# Substitutions in a minibinder directed at a Chloroflexota DNA polymerase beta domain protein

The target was the DNA polymerase, beta domain protein region, from Chloroflexota.

Target sequence: MLARLRAIAAQIRRERDVEDIRVFGSLARGDATGTSDVDVLIIVRHSAEPDMVRRILSFLPYFDLDRGTDLLVYTRAELEQQLAAQNPFLHRIWRESLPL

Starting binder sequence: MEELKQELIKYLKKIKSGDPNAIEELKNNSKIKSFANSFKSAIEVQFYDKNKRPPTQEEFVELAKQEAEKYFGIEELYIVLVKVNQ

In silico complex, binder last:
């Protein structure tokens, strides 16, 4: 799974203006099963699209996998704002995430 | 986008017609599952950003209706996106 995700991340980096692509959740913690969903965080430098759902729709086609993908797409500024605001959901994701 | 919208409409019709296999088929559709998972996560994180707490189930459903209308022009598609996670 990680090798496939790294290939997808390489493709996204070639085609899109992204700053970081990371895994989180069970795959990042090392406790994923063969049926676990995949959890991915994408950080873009800028986005003309303020709506996260629209960003997700533009990136989700890259993740043609045999399982569900939970995808979050933040700008760098949004990520920094939420970490400074002590959002516990995002703090957990950020702390456990690993770069692809 | 239009392919995802048509898939959601297909499953909405199956659910409304009482097809007993619709929910299981929906949960095995990895493309819909991926969007529904990501849709839920986006609603929850954006709600937390504004309100500093997670949404209640009722608040989540109301937001899911609003986002389905906003994104697909069909509010009722929220039923499909919510049911895939139940």
């Amino acid at each position: 799974m990680l090798a496939r995700l790294r290939a997808i991340a390489a493709q996204i980096r070639r085609e899109r203006d992204v700053e970081d692509i990371r895994v989180f959740g069970s795959l990042a913690r090392g406790d994923a099963t063969g049926t676990s969903d995949v959890d991915v965080l994408i950080i873009v430098r800028h986005s003309a699209e303020p709506d996260m759902v629209r960003r997700i729709l533009s990136f989700l086609p890259y993740f043609d996998l045999d399982r569900g993908t939970d995808l979050l797409v933040y700008t760098r500024a949004e990520l920094e704002q939420q970490l400074a605001a002590q959002n516990p959901f995002l703090h957990r994701i950020w702390r456990e995430s690993l770069p692809l | 986008m239009e392919e995802l919208k048509q898939e959601l409409i297909k499953y909405l019709k199956k659910i409304k017609s009482g097809d007993p296999n619709a929910i299981e088929e929906l949960k095995n559709n990895s493309k819909i599952k991926s969007f529904a998972n990501s849709f839920k996560s986006a609603i929850e994180v954006q709600f937390y950003d504004k309100n500093k707490r997670p949404p209640t189930q009722e608040e989540f459903v109301e937001l899911a209706k609003q986002e389905a209308e906003k994104y697909f022009g069909i509010e009722e598609l929220y039923i499909v996106l919510v049911k895939v996670n139940q």

All structures and binding outcomes described here were predicted by computation, and none was measured.

## 1. p.Lys33Arg

The substitution p.Lys33Arg left predicted binding essentially unchanged. In helix 3 of the binder, Lys33 formed a salt bridge with target Asp37 and rested against target Gly68. Arginine kept only the salt bridge, suggesting that either positive side chain could serve. The starting design remained the parent sequence.

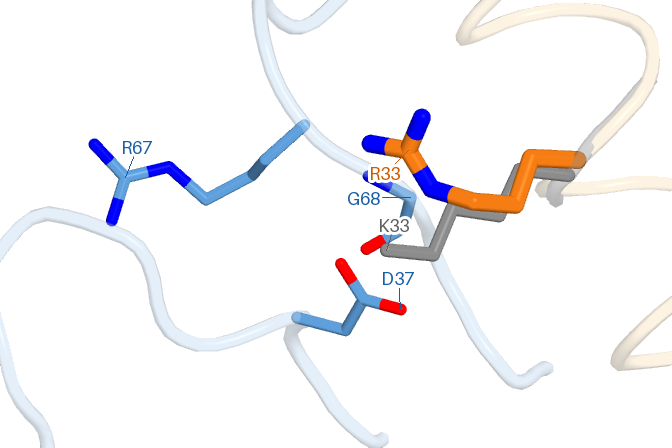
The p.Lys33Arg site, with the old side chain in gray, the new one in orange and target Asp37, Arg67 and Gly68 in blue. Only one of the repeated predictions is pictured each time, with dashes for its possible hydrogen bonds; a bond that most other predictions lack is treated as absent in the text.

## 2. p.Ser34His

The calculation disfavored p.Ser34His, and it was not kept. Ser34, in binder helix 3, lay against target Leu60 and Thr69 and hydrogen-bonded to the Thr69 backbone. The histidine variant could not be placed reliably, so crowding by its ring was only a possible explanation.

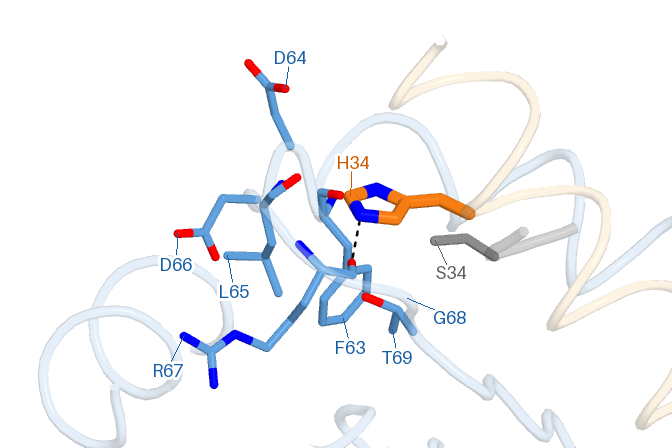
The p.Ser34His site beside the target segment from Phe63 to Thr69.

## 3. p.Ser34Asn + p.Tyr71Phe

The variant p.Ser34Asn + p.Tyr71Phe came out behind the parent sequence in the prediction. Binder Asn34 preserved the backbone hydrogen bond to target Thr69 but exchanged Leu60 for Gly68. In helix 4, Phe71 added target Leu57 to tyrosine's contacts with Val53 and Arg54. Binder Lys33 also lost its salt bridge. Neither substitution could be blamed individually, and both were dropped.

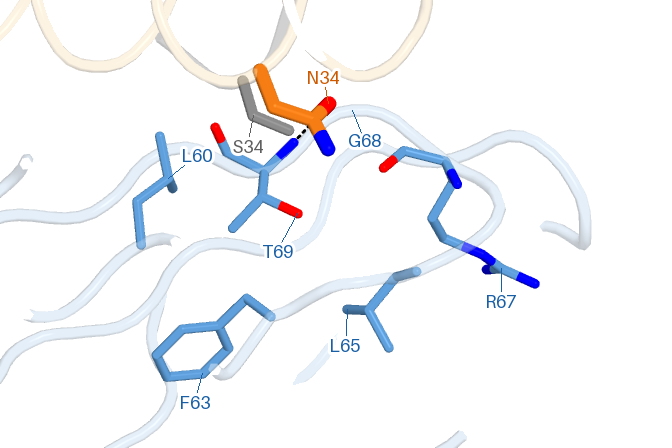
The p.Ser34Asn site with target Leu60, Gly68 and Thr69.

## 4. p.Tyr71Gln

The substitution p.Tyr71Gln was predicted to strengthen binding and entered the parent sequence. Binder Tyr71 had leaned on target Val53 and Arg54, whereas glutamine stayed against Val53 and hydrogen-bonded to Asp51. A polar partner for this acidic loop residue plausibly suited the site better than an aromatic ring.

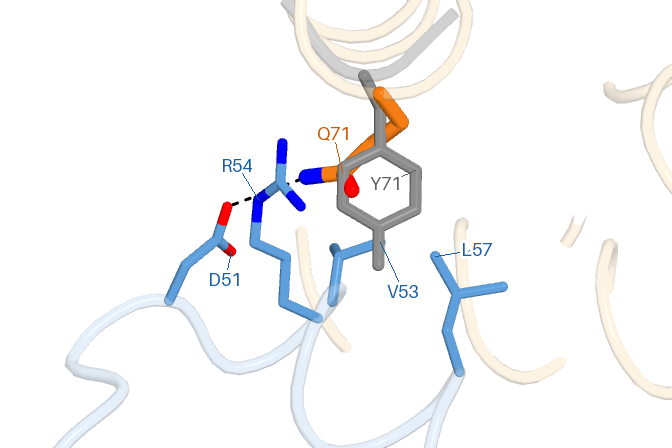
The p.Tyr71Gln site facing target Asp51, Val53, Arg54 and Leu57.

## 5. p.Ser30Arg + p.Ser38Gln

Together, p.Ser30Arg + p.Ser38Gln were predicted to destabilize the complex severely and were discarded. In binder helix 3, Ser30 had hydrogen-bonded to the backbone of target Leu65 and touched Arg67. Binder Ser38 had nestled against target Ile56 and Leu71, bonding to the backbone of strand residues Thr69 and Leu71. Longer side chains may not have fitted, but no dependable structure emerged and their effects could not be separated.

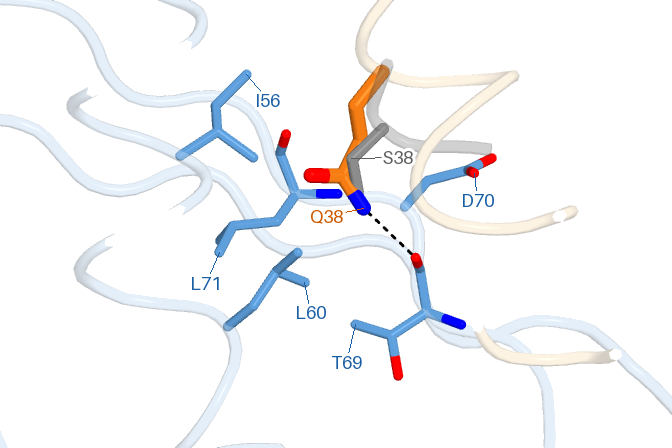
The p.Ser38Gln site among target Ile56, Thr69 and Leu71.

## 6. p.Ser38Val + p.Gln71Ile

The pair p.Ser38Val + p.Gln71Ile came out far behind in the prediction and was not retained. Binder Val38 touched target Ile56, Asp70 and Leu71 without serine's backbone hydrogen bonds. Binder Ile71 still met target Val53 but could not bond to Asp51. Both substitutions removed polar interactions, so either might have contributed.

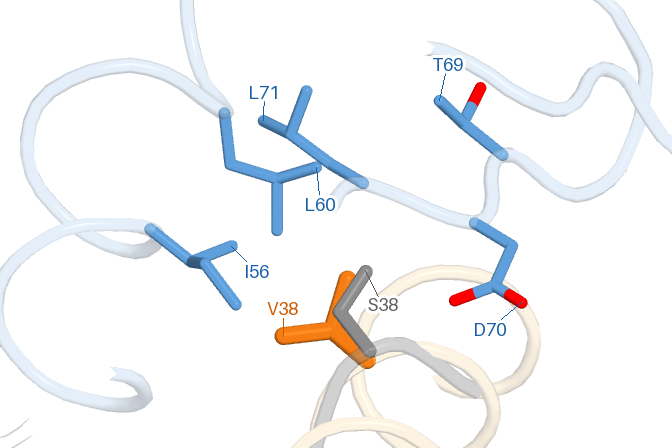
The p.Ser38Val site with target Ile56, Asp70 and Leu71.

## 7. p.Ser34His + p.Ser41Leu

Combining p.Ser34His + p.Ser41Leu was predicted to weaken binding, so the parent sequence stood. Binder His34 hydrogen-bonded to target Thr69, although serine's bond to the backbone was gone. Further along helix 3, Leu41 traded a hydrogen bond with target Asp70 for contact with Leu72. Binder Lys33 and Asn37 both disengaged from target Asp37. Because histidine had already been disfavored alone, leucine's own effect remained uncertain.

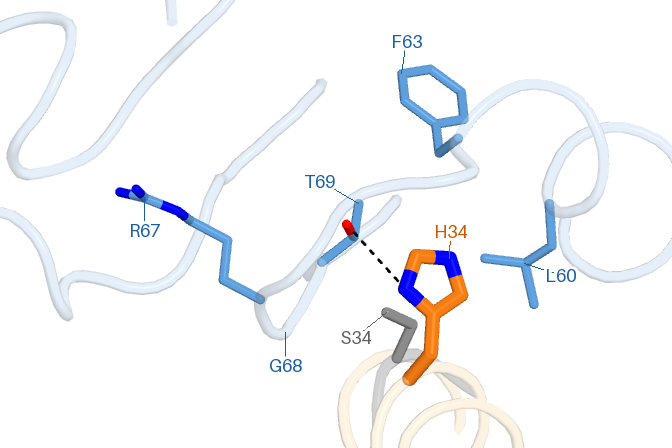
The p.Ser34His site near target Leu60, Gly68 and Thr69.

## 8. p.Ser38Val

On its own, p.Ser38Val was disfavored by the calculation and set aside. Binder Val38 retained only target Ile56. Valine has no hydroxyl to bond to the target's Thr69 and Leu71 backbone, which probably explained the loss. The penalty was smaller than in variant 6, implying that p.Gln71Ile had added to it there.

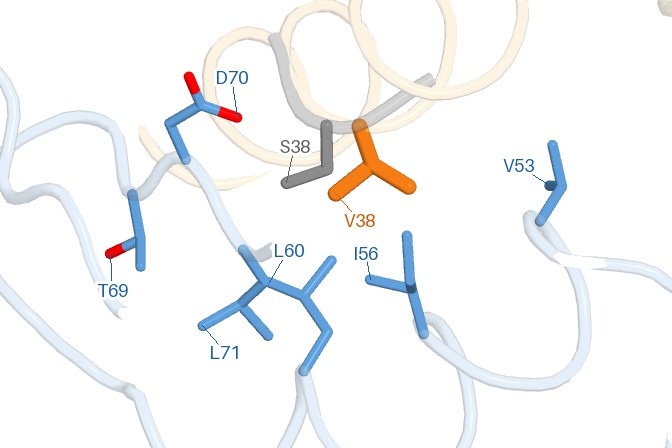
The p.Ser38Val site alongside target Ile56, Thr69 and Leu71.

## 9. p.Phe35Arg

The substitution p.Phe35Arg was predicted to destabilize the complex and was not adopted. From binder helix 3, Phe35 covered Val53, Leu57 and Leu60 on a target helix. Arginine reached the leucines but lost Val53. Its charged tip was presumably a poor match for this hydrophobic surface.

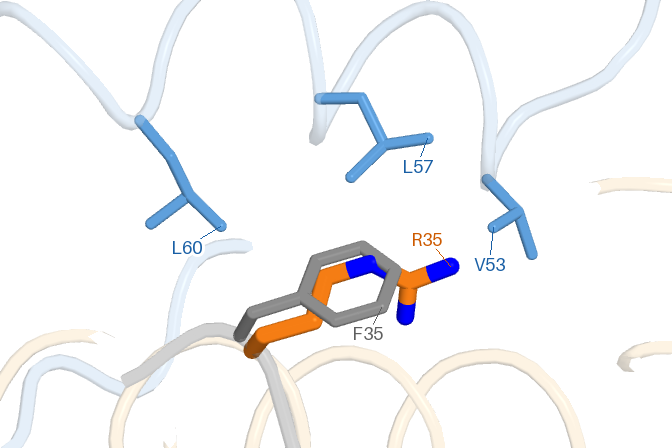
The p.Phe35Arg site opposite target Val53, Leu57 and Leu60.

## 10. p.Ser38Tyr

The calculation strongly disfavored p.Ser38Tyr, and the binder kept Ser38. No trustworthy arrangement was obtained for tyrosine. Although it also carries a hydroxyl, its ring was probably too bulky for the space where serine met the target backbone at Thr69 and Leu71.

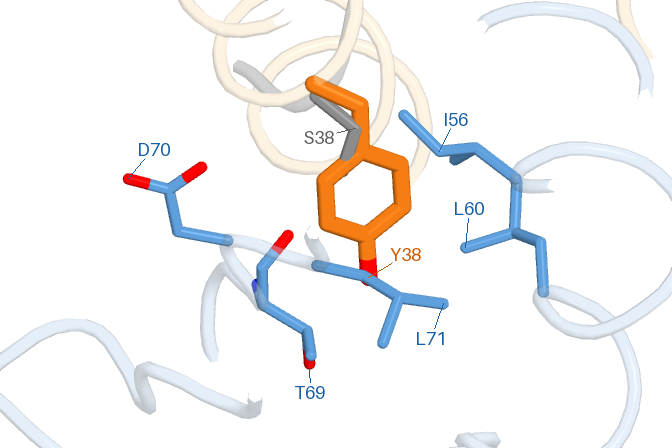
The p.Ser38Tyr site with target Ile56, Leu60, Thr69 and Leu71.

## 11. p.Ser38Leu

The variant p.Ser38Leu was predicted to weaken binding greatly and was rejected. Its contacts could not be assigned with confidence. Leucine is larger than serine and lacks its hydroxyl, and the substitutions at binder position 38 together suggested that both small size and hydrogen bonding mattered.

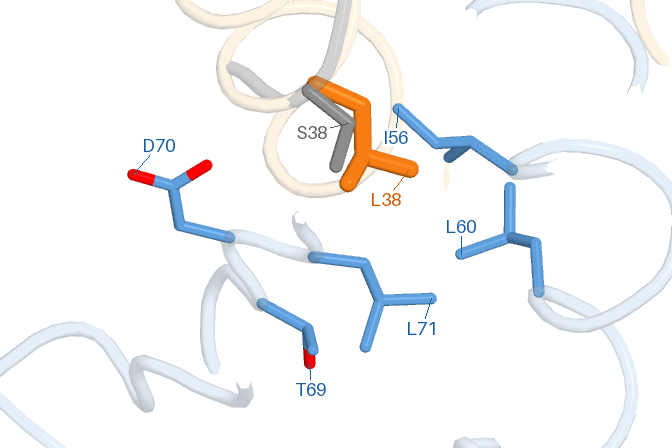
The p.Ser38Leu site beside target Ile56, Thr69 and Leu71.

## 12. p.Val45Thr

With p.Val45Thr, the prediction was about level with the parent sequence, which was retained. Val45, in binder helix 3, contacted target Leu72, Tyr74 and Phe89, whereas the similarly shaped but more polar threonine met Met52. The exact packing here appeared to matter little.

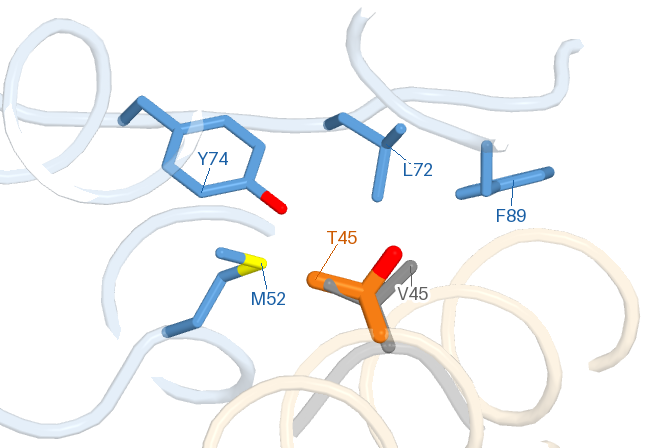
The p.Val45Thr site among target Met52, Leu72, Tyr74 and Phe89.

## 13. p.Leu4Trp

The calculation neither favored nor disfavored p.Leu4Trp, and it was not carried forward. Leu4, in binder helix 1, only grazed target Leu57, while tryptophan lay against both Leu57 and Leu60. The added contact may have been redundant, since binder Phe35 already covered these residues.

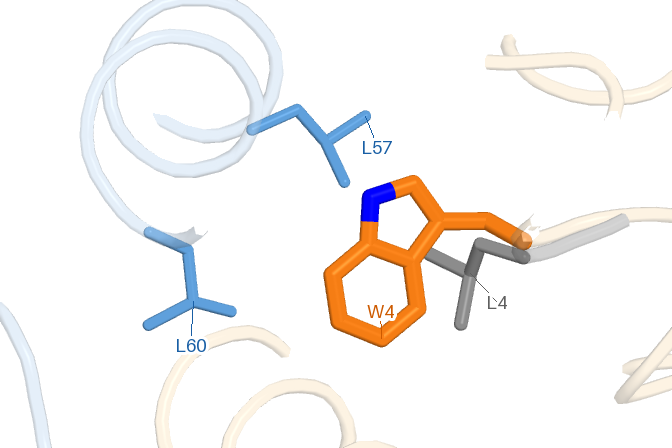
The p.Leu4Trp site near target Leu57 and Leu60.

## 14. p.Asn37Val

The substitution p.Asn37Val was predicted to stabilize the complex markedly and joined the parent sequence. In binder helix 3, Asn37 had hydrogen-bonded to target Asp37 and touched Asp70, and valine kept only the latter contact. Elsewhere, binder Phe39 reached target Val53, and binder Gln46 settled against target Met52 and bonded to its backbone. The helix may have seated better, and the lost hydrogen bond may scarcely have repaid the cost of stripping water from asparagine.

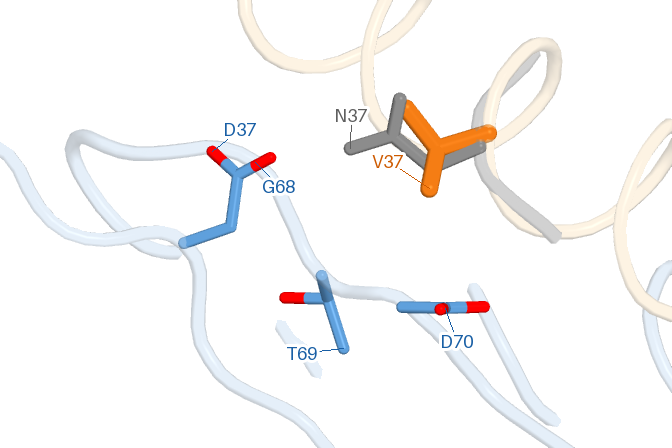
The p.Asn37Val site with target Asp37, Gly68, Thr69 and Asp70.

## 15. p.Phe39Leu

The variant p.Phe39Leu came out ahead in the prediction and became the parent sequence. Both side chains touched target Val53 from binder helix 3. Binder Ser41 gained contact with target Leu72, and binder Tyr48 with target Phe89, while binder Ala42 and Val45 gave up some packing. The smaller side chain perhaps let the helix adjust, but these mixed changes did not clearly explain the gain.

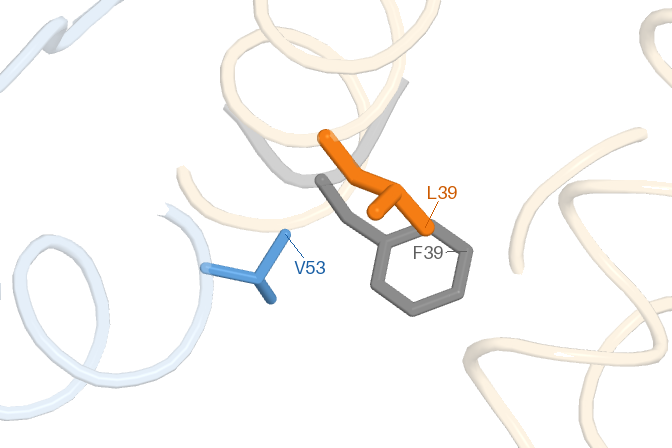
The p.Phe39Leu site next to target Val53.

## 16. p.Met1Ser + p.Leu26Ala

The calculation favored p.Met1Ser + p.Leu26Ala, and both passed into the parent sequence. At the binder's N terminus, Met1 had rested on target Leu57, which serine only brushed. Position 26, in binder helix 2, had no persistent target contact before or after. The contacts did not account for the improvement, and neither substitution could be credited alone.

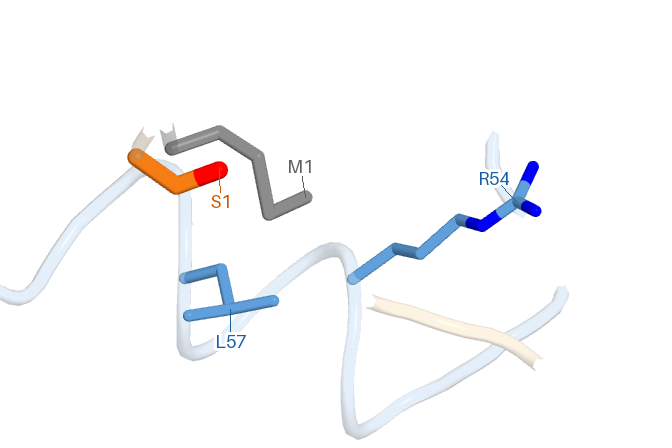
The p.Met1Ser site with target Arg54 and Leu57.

## 17. p.Gln71Lys

The substitution p.Gln71Lys made no appreciable difference to predicted binding, so glutamine stayed. Binder Gln71 by then hydrogen-bonded to target Asp51 and Arg54 and touched Val53 and Leu57. Lysine preserved the packing and formed a salt bridge with Asp51, but brought its positive charge near Arg54, while binder Lys70 lost its own bridge to Asp51. These effects may have cancelled.

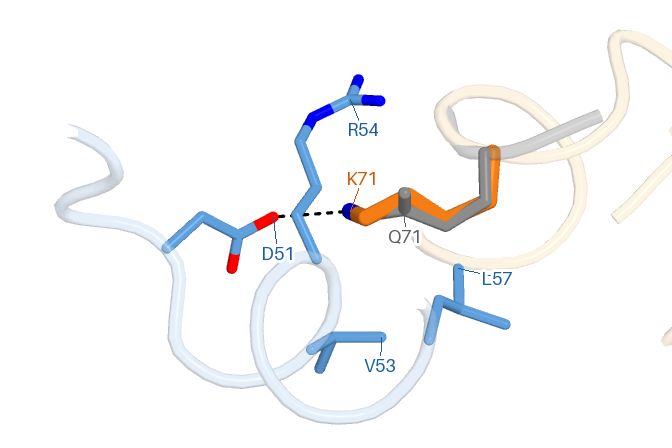
The p.Gln71Lys site facing target Asp51, Val53, Arg54 and Leu57.

## 18. p.Ile32Val + p.Pro55Val

The pair p.Ile32Val + p.Pro55Val came out roughly even with the parent sequence in the prediction and was not kept. Neither binder position, 32 in helix 3 or 55 in a loop, engaged the target consistently before or after substitution, in keeping with the neutral result.

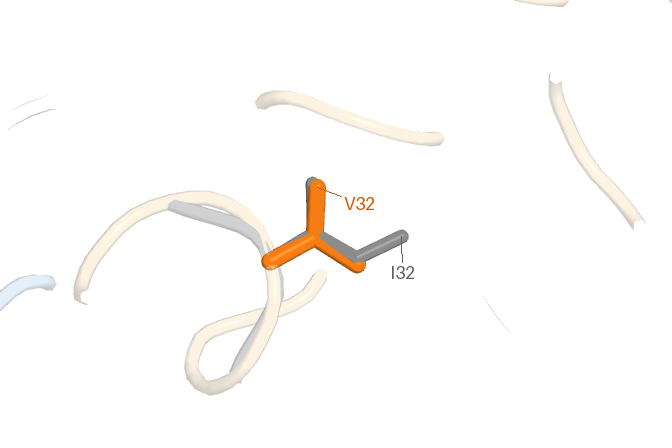
The p.Ile32Val site, with no target residue near enough to be drawn.

## The resulting design and its interface

The best design overall carried p.Met1Ser + p.Leu26Ala + p.Asn37Val + p.Phe39Leu + p.Tyr71Gln. It came out far ahead of the starting design in the prediction, with a confidently modelled interface.

Final binder sequence: SEELKQELIKYLKKIKSGDPNAIEEAKNNSKIKSFAVSLKSAIEVQFYDKNKRPPTQEEFVELAKQEAEKQFGIEELYIVLVKVNQ

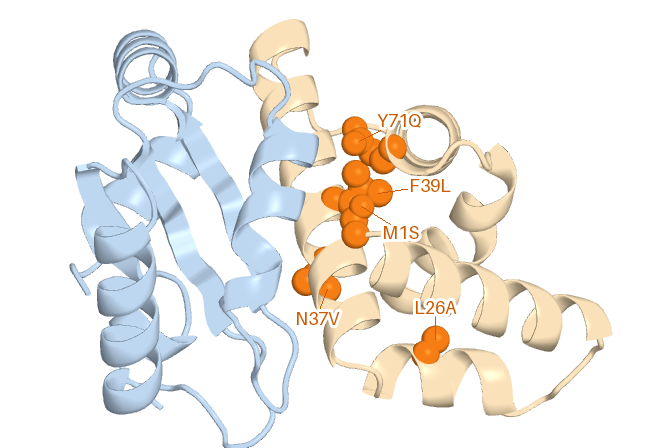
The whole final complex, with the target in pale blue, the binder in pale orange and side chains that differ from the start as orange spheres.

The predictions favored an interface carried mainly by binder helix 3. Small hydroxyl side chains were preferred at positions 34 and 38, where both serines bonded to the backbone of target Thr69 and Ser38 also to that of Leu71. Around them, hydrophobic binder residues did best: Phe35 over target Val53, Leu57 and Leu60, Val37 against target Asp70, and Leu39 against target Val53. In binder helix 4, position 71 was best served by a polar partner for target Asp51, whether glutamine or lysine.

The calculations argued against larger side chains at binder position 34, bulky or nonpolar ones at 38, arginine at 35 and, less directly, isoleucine at 71. Extra hydrophobic bulk at position 4 brought no predicted benefit.